Designing a minibinder against a Latilactobacillus acetyltransferase

The target is an acetyltransferase family protein from Latilactobacillus, possibly just one domain of it. The binding site spans helices, strands and loops, mixing hydrophobic side chains with charged and polar ones. All structures and effects on binding here are computed, and none is measured.

Target sequence: MIITTNQLLIRAFQSNDTEAVYQIGSNPELTQPLNMTAFQSDAEAQRFLQMLQTDPDAWALTLKTTQEVCGIVMLAPNLAADQVSVAGYELSFALLPAFQKHGLMSTALPAIMQHYQQTQAVTVFNAACFLDNRDSQKLLLKLGFQADYQTQLPAYLGGQTVQYFRYLII

The starting binder has 77 residues and meets the target mainly through its second and third helices.

Starting sequence: SKEEEYEKRFNELREKFFETMKSEELTAKEKFFEQLEAFMQMRDIVNSGGGFLRKDFLEVKRIFYFQIKMWLERLFQ

Folding the sequences together gives this model.
Amino acid sequence: MIITTNQLLIRAFQSNDTEAVYQIGSNPELTQPLNMTAFQSDAEAQRFLQMLQTDPDAWALTLKTTQEVCGIVMLAPNLAADQVSVAGYELSFALLPAFQKHGLMSTALPAIMQHYQQTQAVTVFNAACFLDNRDSQKLLLKLGFQADYQTQLPAYLGGQTVQYFRYLII
Amino acid sequence: SKEEEYEKRFNELREKFFETMKSEELTAKEKFFEQLEAFMQMRDIVNSGGGFLRKDFLEVKRIFYFQIKMWLERLFQ
């Protein structure tokens, strides 16, 4: 399944995406002692790619012009009250730094959300952002999400506060 | 029964997943890959005959994807 925007071809991860996944996990500008574990082998990148490849809710964002993978969107389903059907999805999204600030995610998220609305009976999208991630919070507000609630993560997840956002589909 | 075997193995993997998440002794990378292995085995169970565990698996998936999101947010900031 392929979703398109003006600049992006949004697709499932493929076996030849190992280099892109390795770059995500091993980029020196992205790895920091406090937050990140760098991938140190192709085997580590391949194992993570295997998970992404076999998940229908994991999407690679690729540039039409270069075919470079520039980001990722993953969706986690929330069940309806019947505990069987999917009522909504929690969004997780990121762009590699070189591709930020060009409107790529602001076109990607609506296209993905529209695809899910057209193919499923979705009633809500959620997303959480760290409070200091102002760019993602501004993006979600621009796209019509509303601030919902805040929660503090337990100490074993870093203890930081996250802001949840909600997009209701009426 | 097969369902009892699937459920027992699934619950062992789920317990390991959360014990790993809460560990004070493992590095972030060790946690990630140990959780990834447990996650994928739980998914294999659900896809191979453990479909009755789908609700429990989706709860784990939401938590794991949230952890991946946190990792990506810190990686890309």

Each round makes substitutions in the running best, initially this starting binder. Substituted residues are always the binder's.

1. M40F and M70W replace a methionine in helix 2 that touches target R47, Q50 and M51, and one in helix 3 that touches target F130 and L157. How does predicted binding shift, if at all? It shifts downward, so neither is kept. F40 loses target R47, while W70 trades target L157 for A128, C129, L153 and V162. Binder R43 and L72 also lose contacts. The bulky rings may displace their neighbors, though either could be responsible.

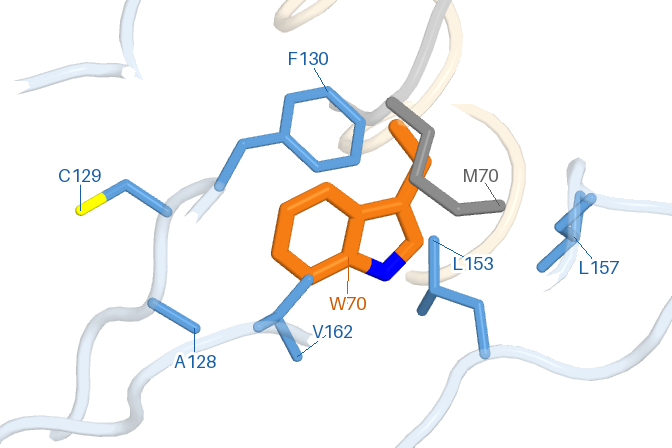
M70W is shown near target A128, C129, F130 and L157, with the old side chain gray, the new one orange and target residues blue. Throughout, dashed lines are the polar contacts of just the one model drawn; the description keeps to bonds found in a majority of the models.

2. Binder E37 forms a salt bridge with target R47, while binder K61 bridges to target D55 and D57 and touches P77. Assume E37D and K61L are introduced. Is binding predicted to drop? No, it is predicted to stay about level, and the running best stands. The shorter D37 hardly reaches target R47, and L61 rests against target A76. These salt bridges may add little, perhaps because water competes for the charges.

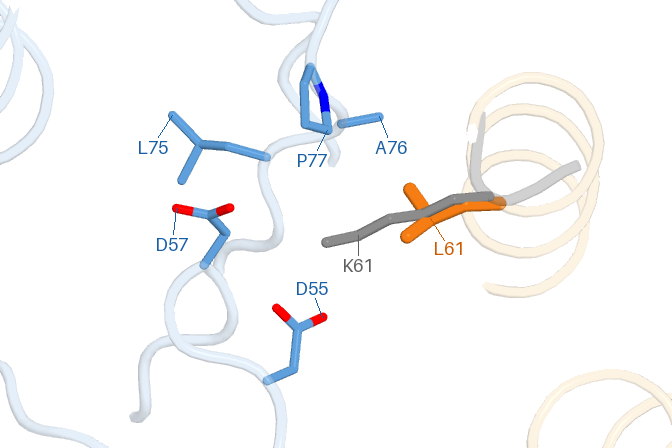
K61L is shown with target D55, D57, A76 and P77.

3. R43Y changes an arginine that hydrogen-bonds to target T54 and the backbone of M51. F76Y changes a ring lying against target I24 and A94 through P97. Could the pair cost the binder some of its grip? No, the predicted grip stays much as before, and neither is adopted. Y43 bonds to the backbone of target T54. Y76 gives up target A94 and L95 but bonds to the backbone of Q23 and I24, so gains may offset losses.

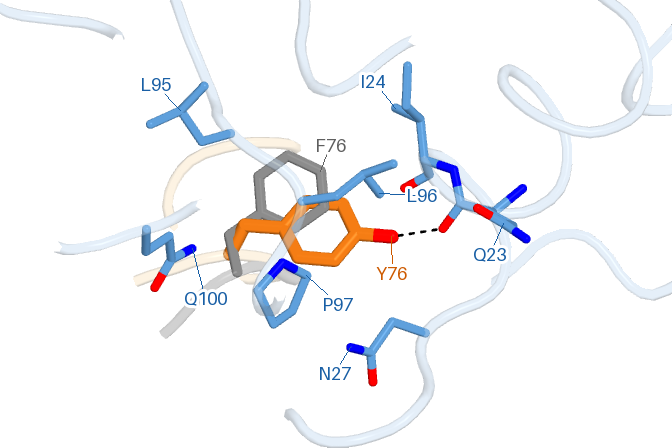
F76Y is shown with target Q23, I24, N27, L96 and P97.

4. Binder W71, in helix 3, contacts target G25, M36, F39 and F48. Does the W71Y variant retain, exceed or fall short of the running best's predicted binding? It roughly retains it, and W71 stays. The smaller ring loses both target phenylalanines but keeps M36 and hydrogen-bonds to the backbone of G25, which may compensate.

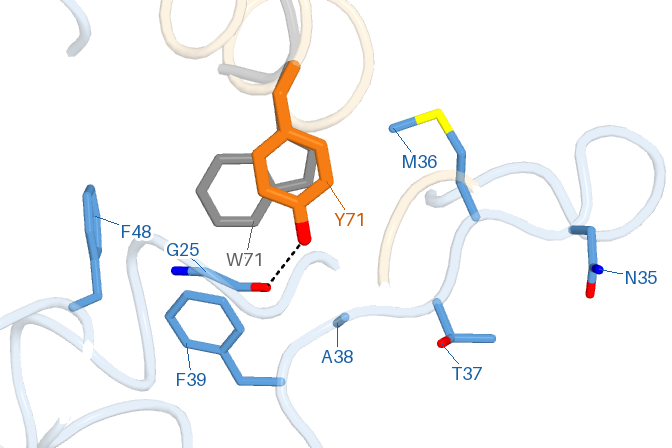
W71Y is shown with target G25, M36, F39 and F48.

5. Binder L36, in helix 2, lies against target R47 and M51. Is the L36A variant predicted to outperform the running best? No, it underperforms in the model and is dropped. Alanine makes no lasting contact with the target, and binder F32, M40 and Y65 each lose one. Leucine probably fills a space that helps seat the surrounding side chains.

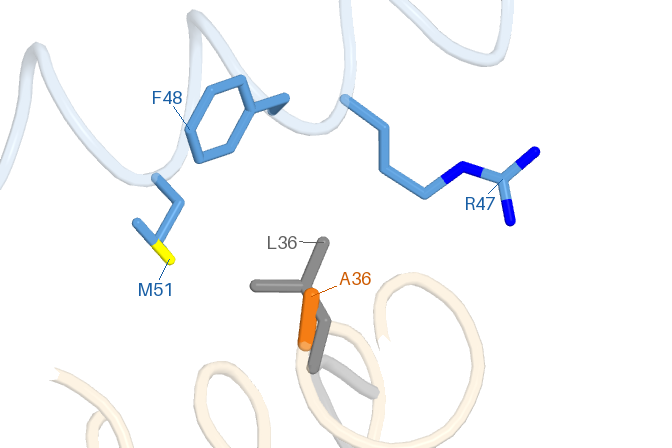
L36A is shown with target R47, F48 and M51.

6. Binder K22, in helix 1, leans on target Y156. Which way, if any, does K22R move computed binding? It hardly moves, so lysine remains. Arginine touches the same tyrosine and finds no new partner, suggesting that either long, positively charged side chain can lie along this ring.

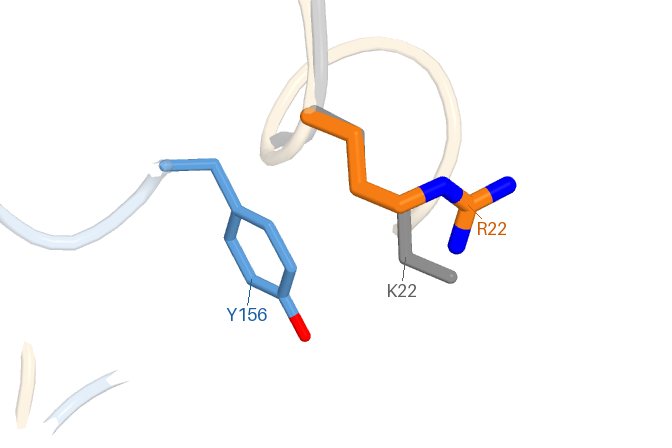
K22R is shown with target Y156.

7. Assume L36Y is introduced, replacing the leucine beside target R47 and M51. Is binding predicted to drop? Yes, it is predicted to drop, and leucine stays. Tyrosine keeps target M51 and hydrogen-bonds to the backbone of R47, but binder F32 loses target F39, and binder M40 loses target R47 and Q50. Together with round 5, this suggests a space that suits a medium-sized side chain.

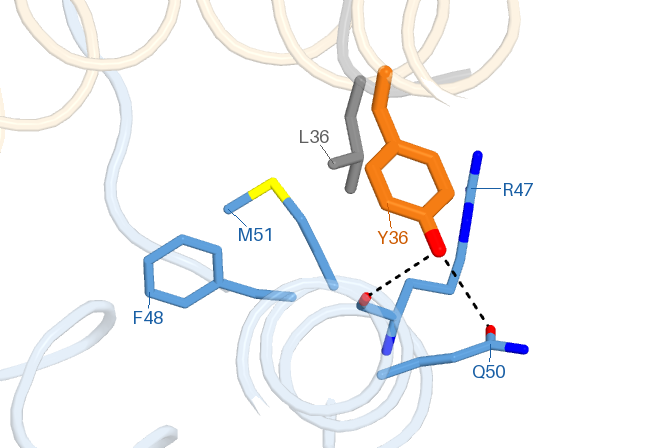
L36Y is shown with target R47, F48, Q50 and M51.

8. F33A removes a ring touching target F39 and E44, while L36F replaces the leucine against target R47 and M51. Could these cost the binder some grip? Yes, the predicted grip loosens, and both are discarded. A33 has no stable partner. F36 adds target F48, but binder F32 again loses target F39. A poor fit at position 36 would agree with the earlier rounds, although the lost ring at 33 may also matter.

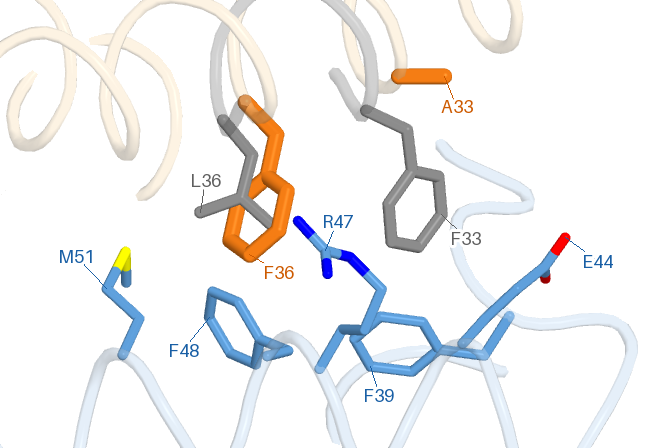
L36F and F33A are shown with target F39, E44, R47, F48 and M51.

9. F39Y alters a ring touching target M51. R74Q alters an arginine that lies on target F130, forms a salt bridge with D132 and hydrogen-bonds to Q160. Does the variant retain, exceed or fall short of the running best's modelled binding? It about retains it, and neither is carried forward. Y39 keeps target M51, while Q74 touches only target L34. The contacts do not explain why losing the arginine's partners costs so little.

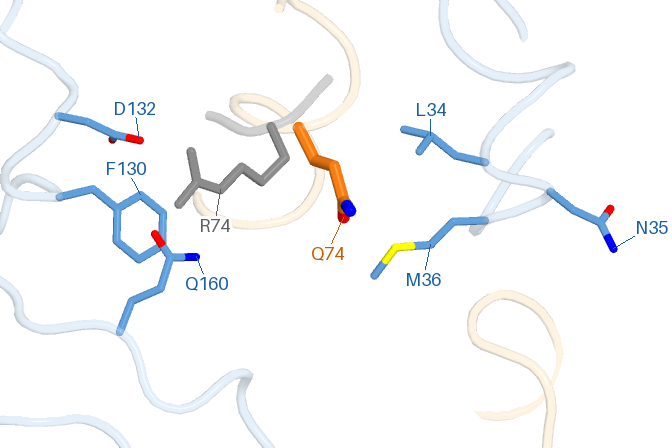
R74Q is shown with target L34, F130, D132 and Q160.

10. R74K changes that same partner of target F130, D132 and Q160. Is this variant expected to outperform the running best? No, they are expected to perform alike, so arginine stays. Lysine keeps target F130 and Q160 and adds L34, but lacks the bridge to D132. With round 9, this suggests that the bridge is dispensable.

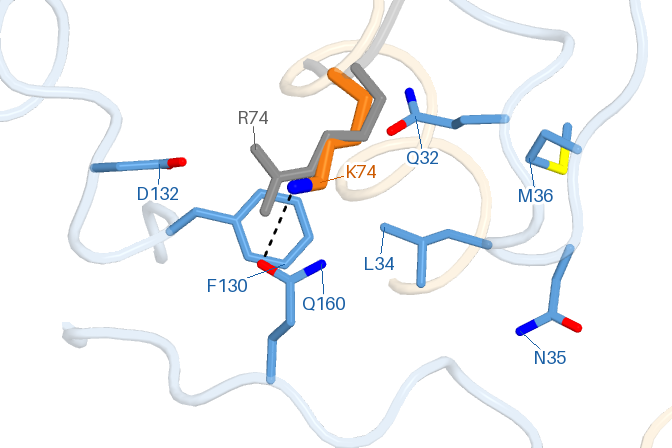
R74K is shown with target L34, F130, D132 and Q160.

11. In helix 2, binder K29 touches target T37, hydrogen-bonds to Q40 and the A38 backbone, and forms a salt bridge with E44. Binder F33 contacts target F39 and E44. How does predicted binding shift with K29R and F33Q? It shifts upward, and this becomes the running best. R29 keeps the salt bridge and touches target T37 and Q40, Q33 touches target E44, and binder L36 gains target F48. Polar side chains may suit the area around this glutamate, but neither substitution can be credited alone.

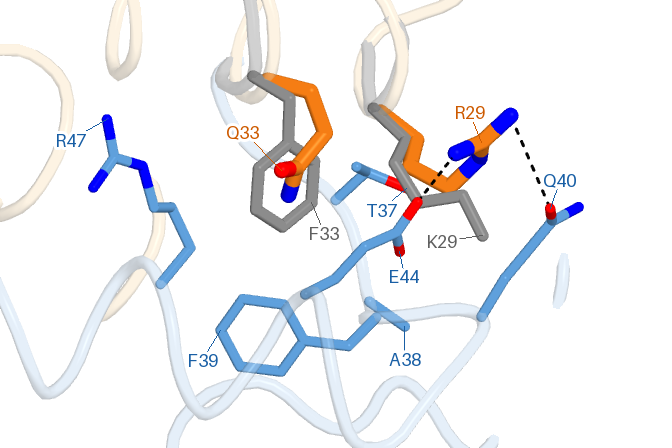
K29R and F33Q are shown with target T37, F39, Q40 and E44.

12. In the running best, binder I68 contacts target F48 and M74, while binder L75 only grazes target I24 through N27. Assume I68V and L75A are introduced. Is binding predicted to drop? No, it is predicted to hold roughly level, and neither is kept. V68 loses target F48. A75 touches target L30, and its backbone hydrogen-bonds to target N27. The loosely engaged leucine probably had little to lose.

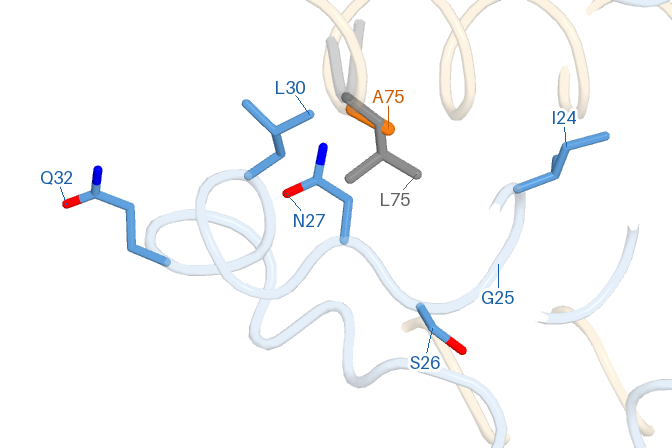
L75A is shown with target I24, G25, S26, N27 and L30.

13. R29Y replaces the arginine bridging to target E44. Y65H replaces a helix 3 tyrosine that contacts target M51, M74, L75 and A76 and hydrogen-bonds to D55 and, through its backbone, S92. Could these cost the binder some grip? Yes, the modelled grip loosens, so both are dropped. Y29 exchanges the salt bridge for a hydrogen bond. H65 keeps the bond to target D55 but loses M51, L75 and S92. The lost charge, the smaller ring or both could be responsible.

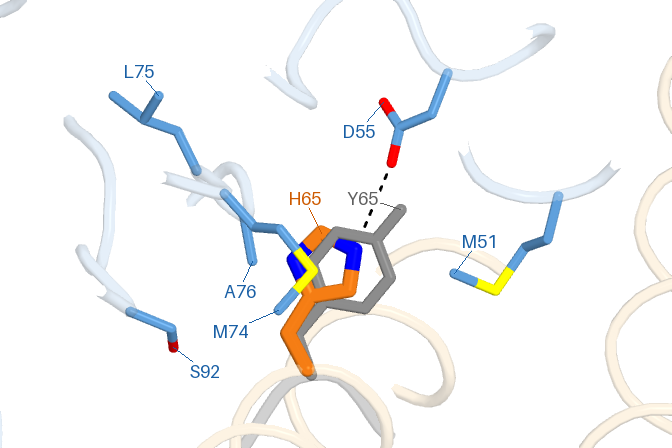
Y65H is shown with target M51, D55, M74, L75, A76 and S92.

14. Binder L72, in helix 3, touches only target A94, on a strand. Does L72E retain, exceed or fall short of the running best's predicted binding? It more or less retains it, and leucine stays. Glutamate touches the same alanine. That a charge can stand in here suggests leucine contributes little hydrophobic contact.

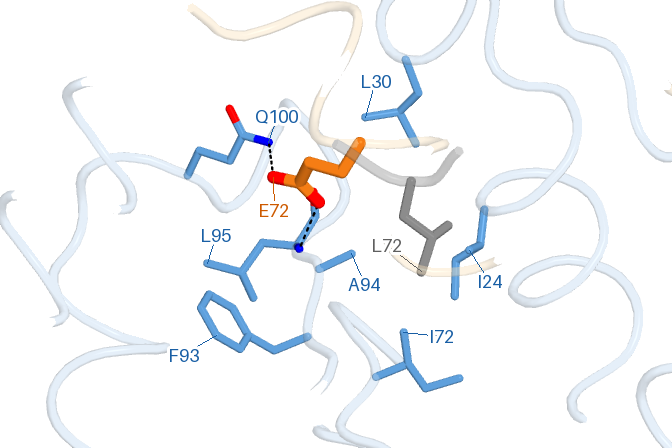
L72E is shown with target I24, I72, F93 and A94.

15. Binder M70 now rests only against target F130. Is M70I predicted to outperform the running best? No, the two perform alike in the model, and methionine remains. Isoleucine keeps target F130 and adds L153, while binder R74 loses its bridge to target D132 and bonds to the L157 backbone. A hydrophobic side chain of similar size seems to serve equally well.

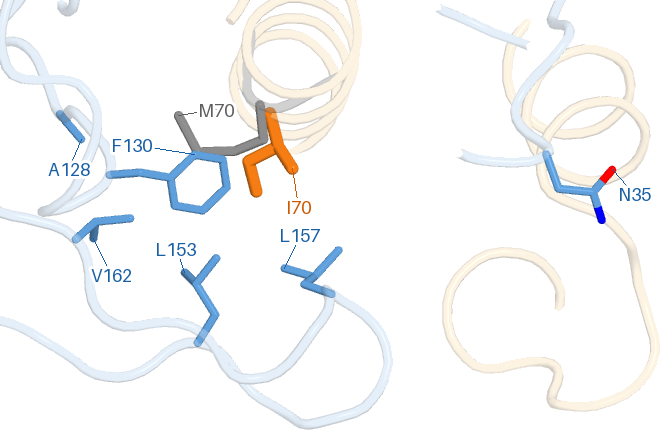
M70I is shown with target F130, L153, L157 and V162.

16. L72W replaces the leucine whose sole contact is target A94. What happens to computed binding? It shifts upward, making this the running best. Tryptophan reaches target I24, I72, M74, S92, F93 and A94, and hydrogen-bonds to the backbone of I24. Binder K69 and M70 gain contacts too. The large ring probably fills a mostly hydrophobic pocket that leucine and glutamate both leave largely empty.

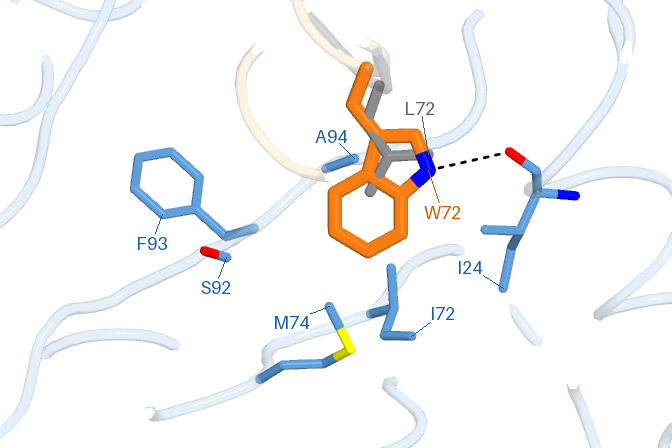
L72W is shown with target I24, I72, M74, S92, F93 and A94.

17. In helix 3, binder R54 hydrogen-bonds to the backbone of target V84, while binder Y65 bonds to target D55 and S92 and touches M51, M74, L75 and A76. Assume R54P and Y65F are introduced. Is binding predicted to drop? Yes, it is predicted to drop sharply, and both are discarded. P54 makes no lasting contact. F65 loses both hydrogen bonds and target M51, and binder F66 loses target A128, V162 and Y164. Proline may distort the helix, and the missing hydroxyl may matter, but their effects cannot be separated.

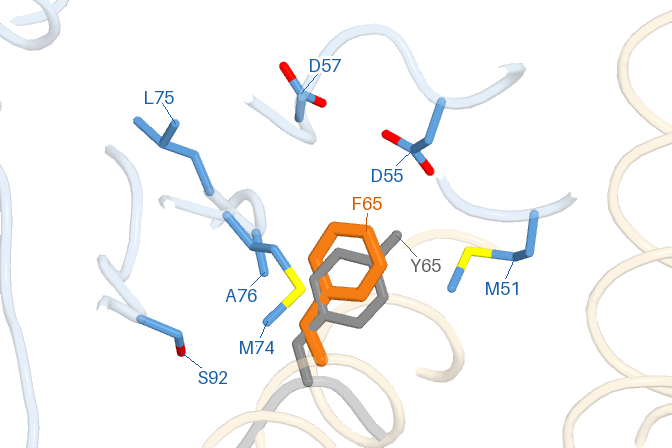
Y65F is shown with target M51, D55, M74, L75, A76 and S92.

18. W71Y and W72F change adjacent tryptophans, the first now touching target G25, M36 and A38, the second spanning target I24 and the nearby strands. Could they cost the binder some grip? Yes, the predicted grip loosens, and both tryptophans stay. Y71 bonds to the backbone of target M36 and A38. F72 loses target M74, S92 and F93 and cannot make the hydrogen bond to I24. Since W71Y alone was neutral in an earlier design, W72F is the likelier cause.

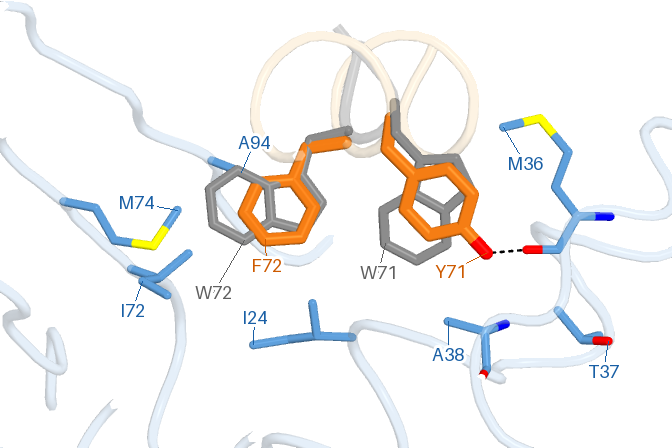
W72F and W71Y are shown with target I24, M36, A38, I72, M74 and A94.

The best design overall comes from round 16 and carries K29R, F33Q and L72W. Its interface is modelled with confidence, and it is predicted to bind far better than the starting binder.

Final sequence: SKEEEYEKRFNELREKFFETMKSEELTAREKFQEQLEAFMQMRDIVNSGGGFLRKDFLEVKRIFYFQIKMWWERLFQ

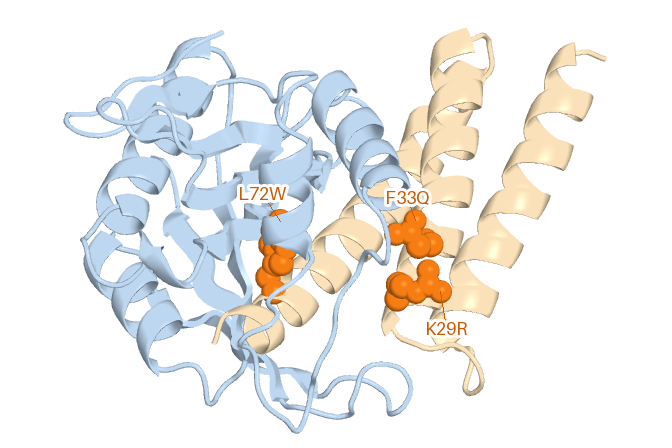
The final complex is shown with the target pale blue, the binder pale orange and the side chains that differ from the start as orange spheres.

The predictions favor tryptophan at binder position 72, reaching the target strands around M74 and A94 and bonding to the I24 backbone. At position 36 they favor leucine against target R47, F48 and M51. They also favor R29 and Q33 as a pair beside target E44. Tyrosine at 65, combining hydrophobic contact with a hydrogen bond to target D55, looks worth keeping, though it was only ever changed alongside another residue.

Binder positions 22, 37, 39, 43, 61, 68, 71 and 74 through 76 appear to tolerate the substitutions tried, and 70 accepts methionine or isoleucine. The predictions argue against alanine or aromatic rings at 36, a smaller side chain in place of W72, bulky rings at 40 and 70 together, and especially proline at 54 combined with loss of the hydroxyl at 65.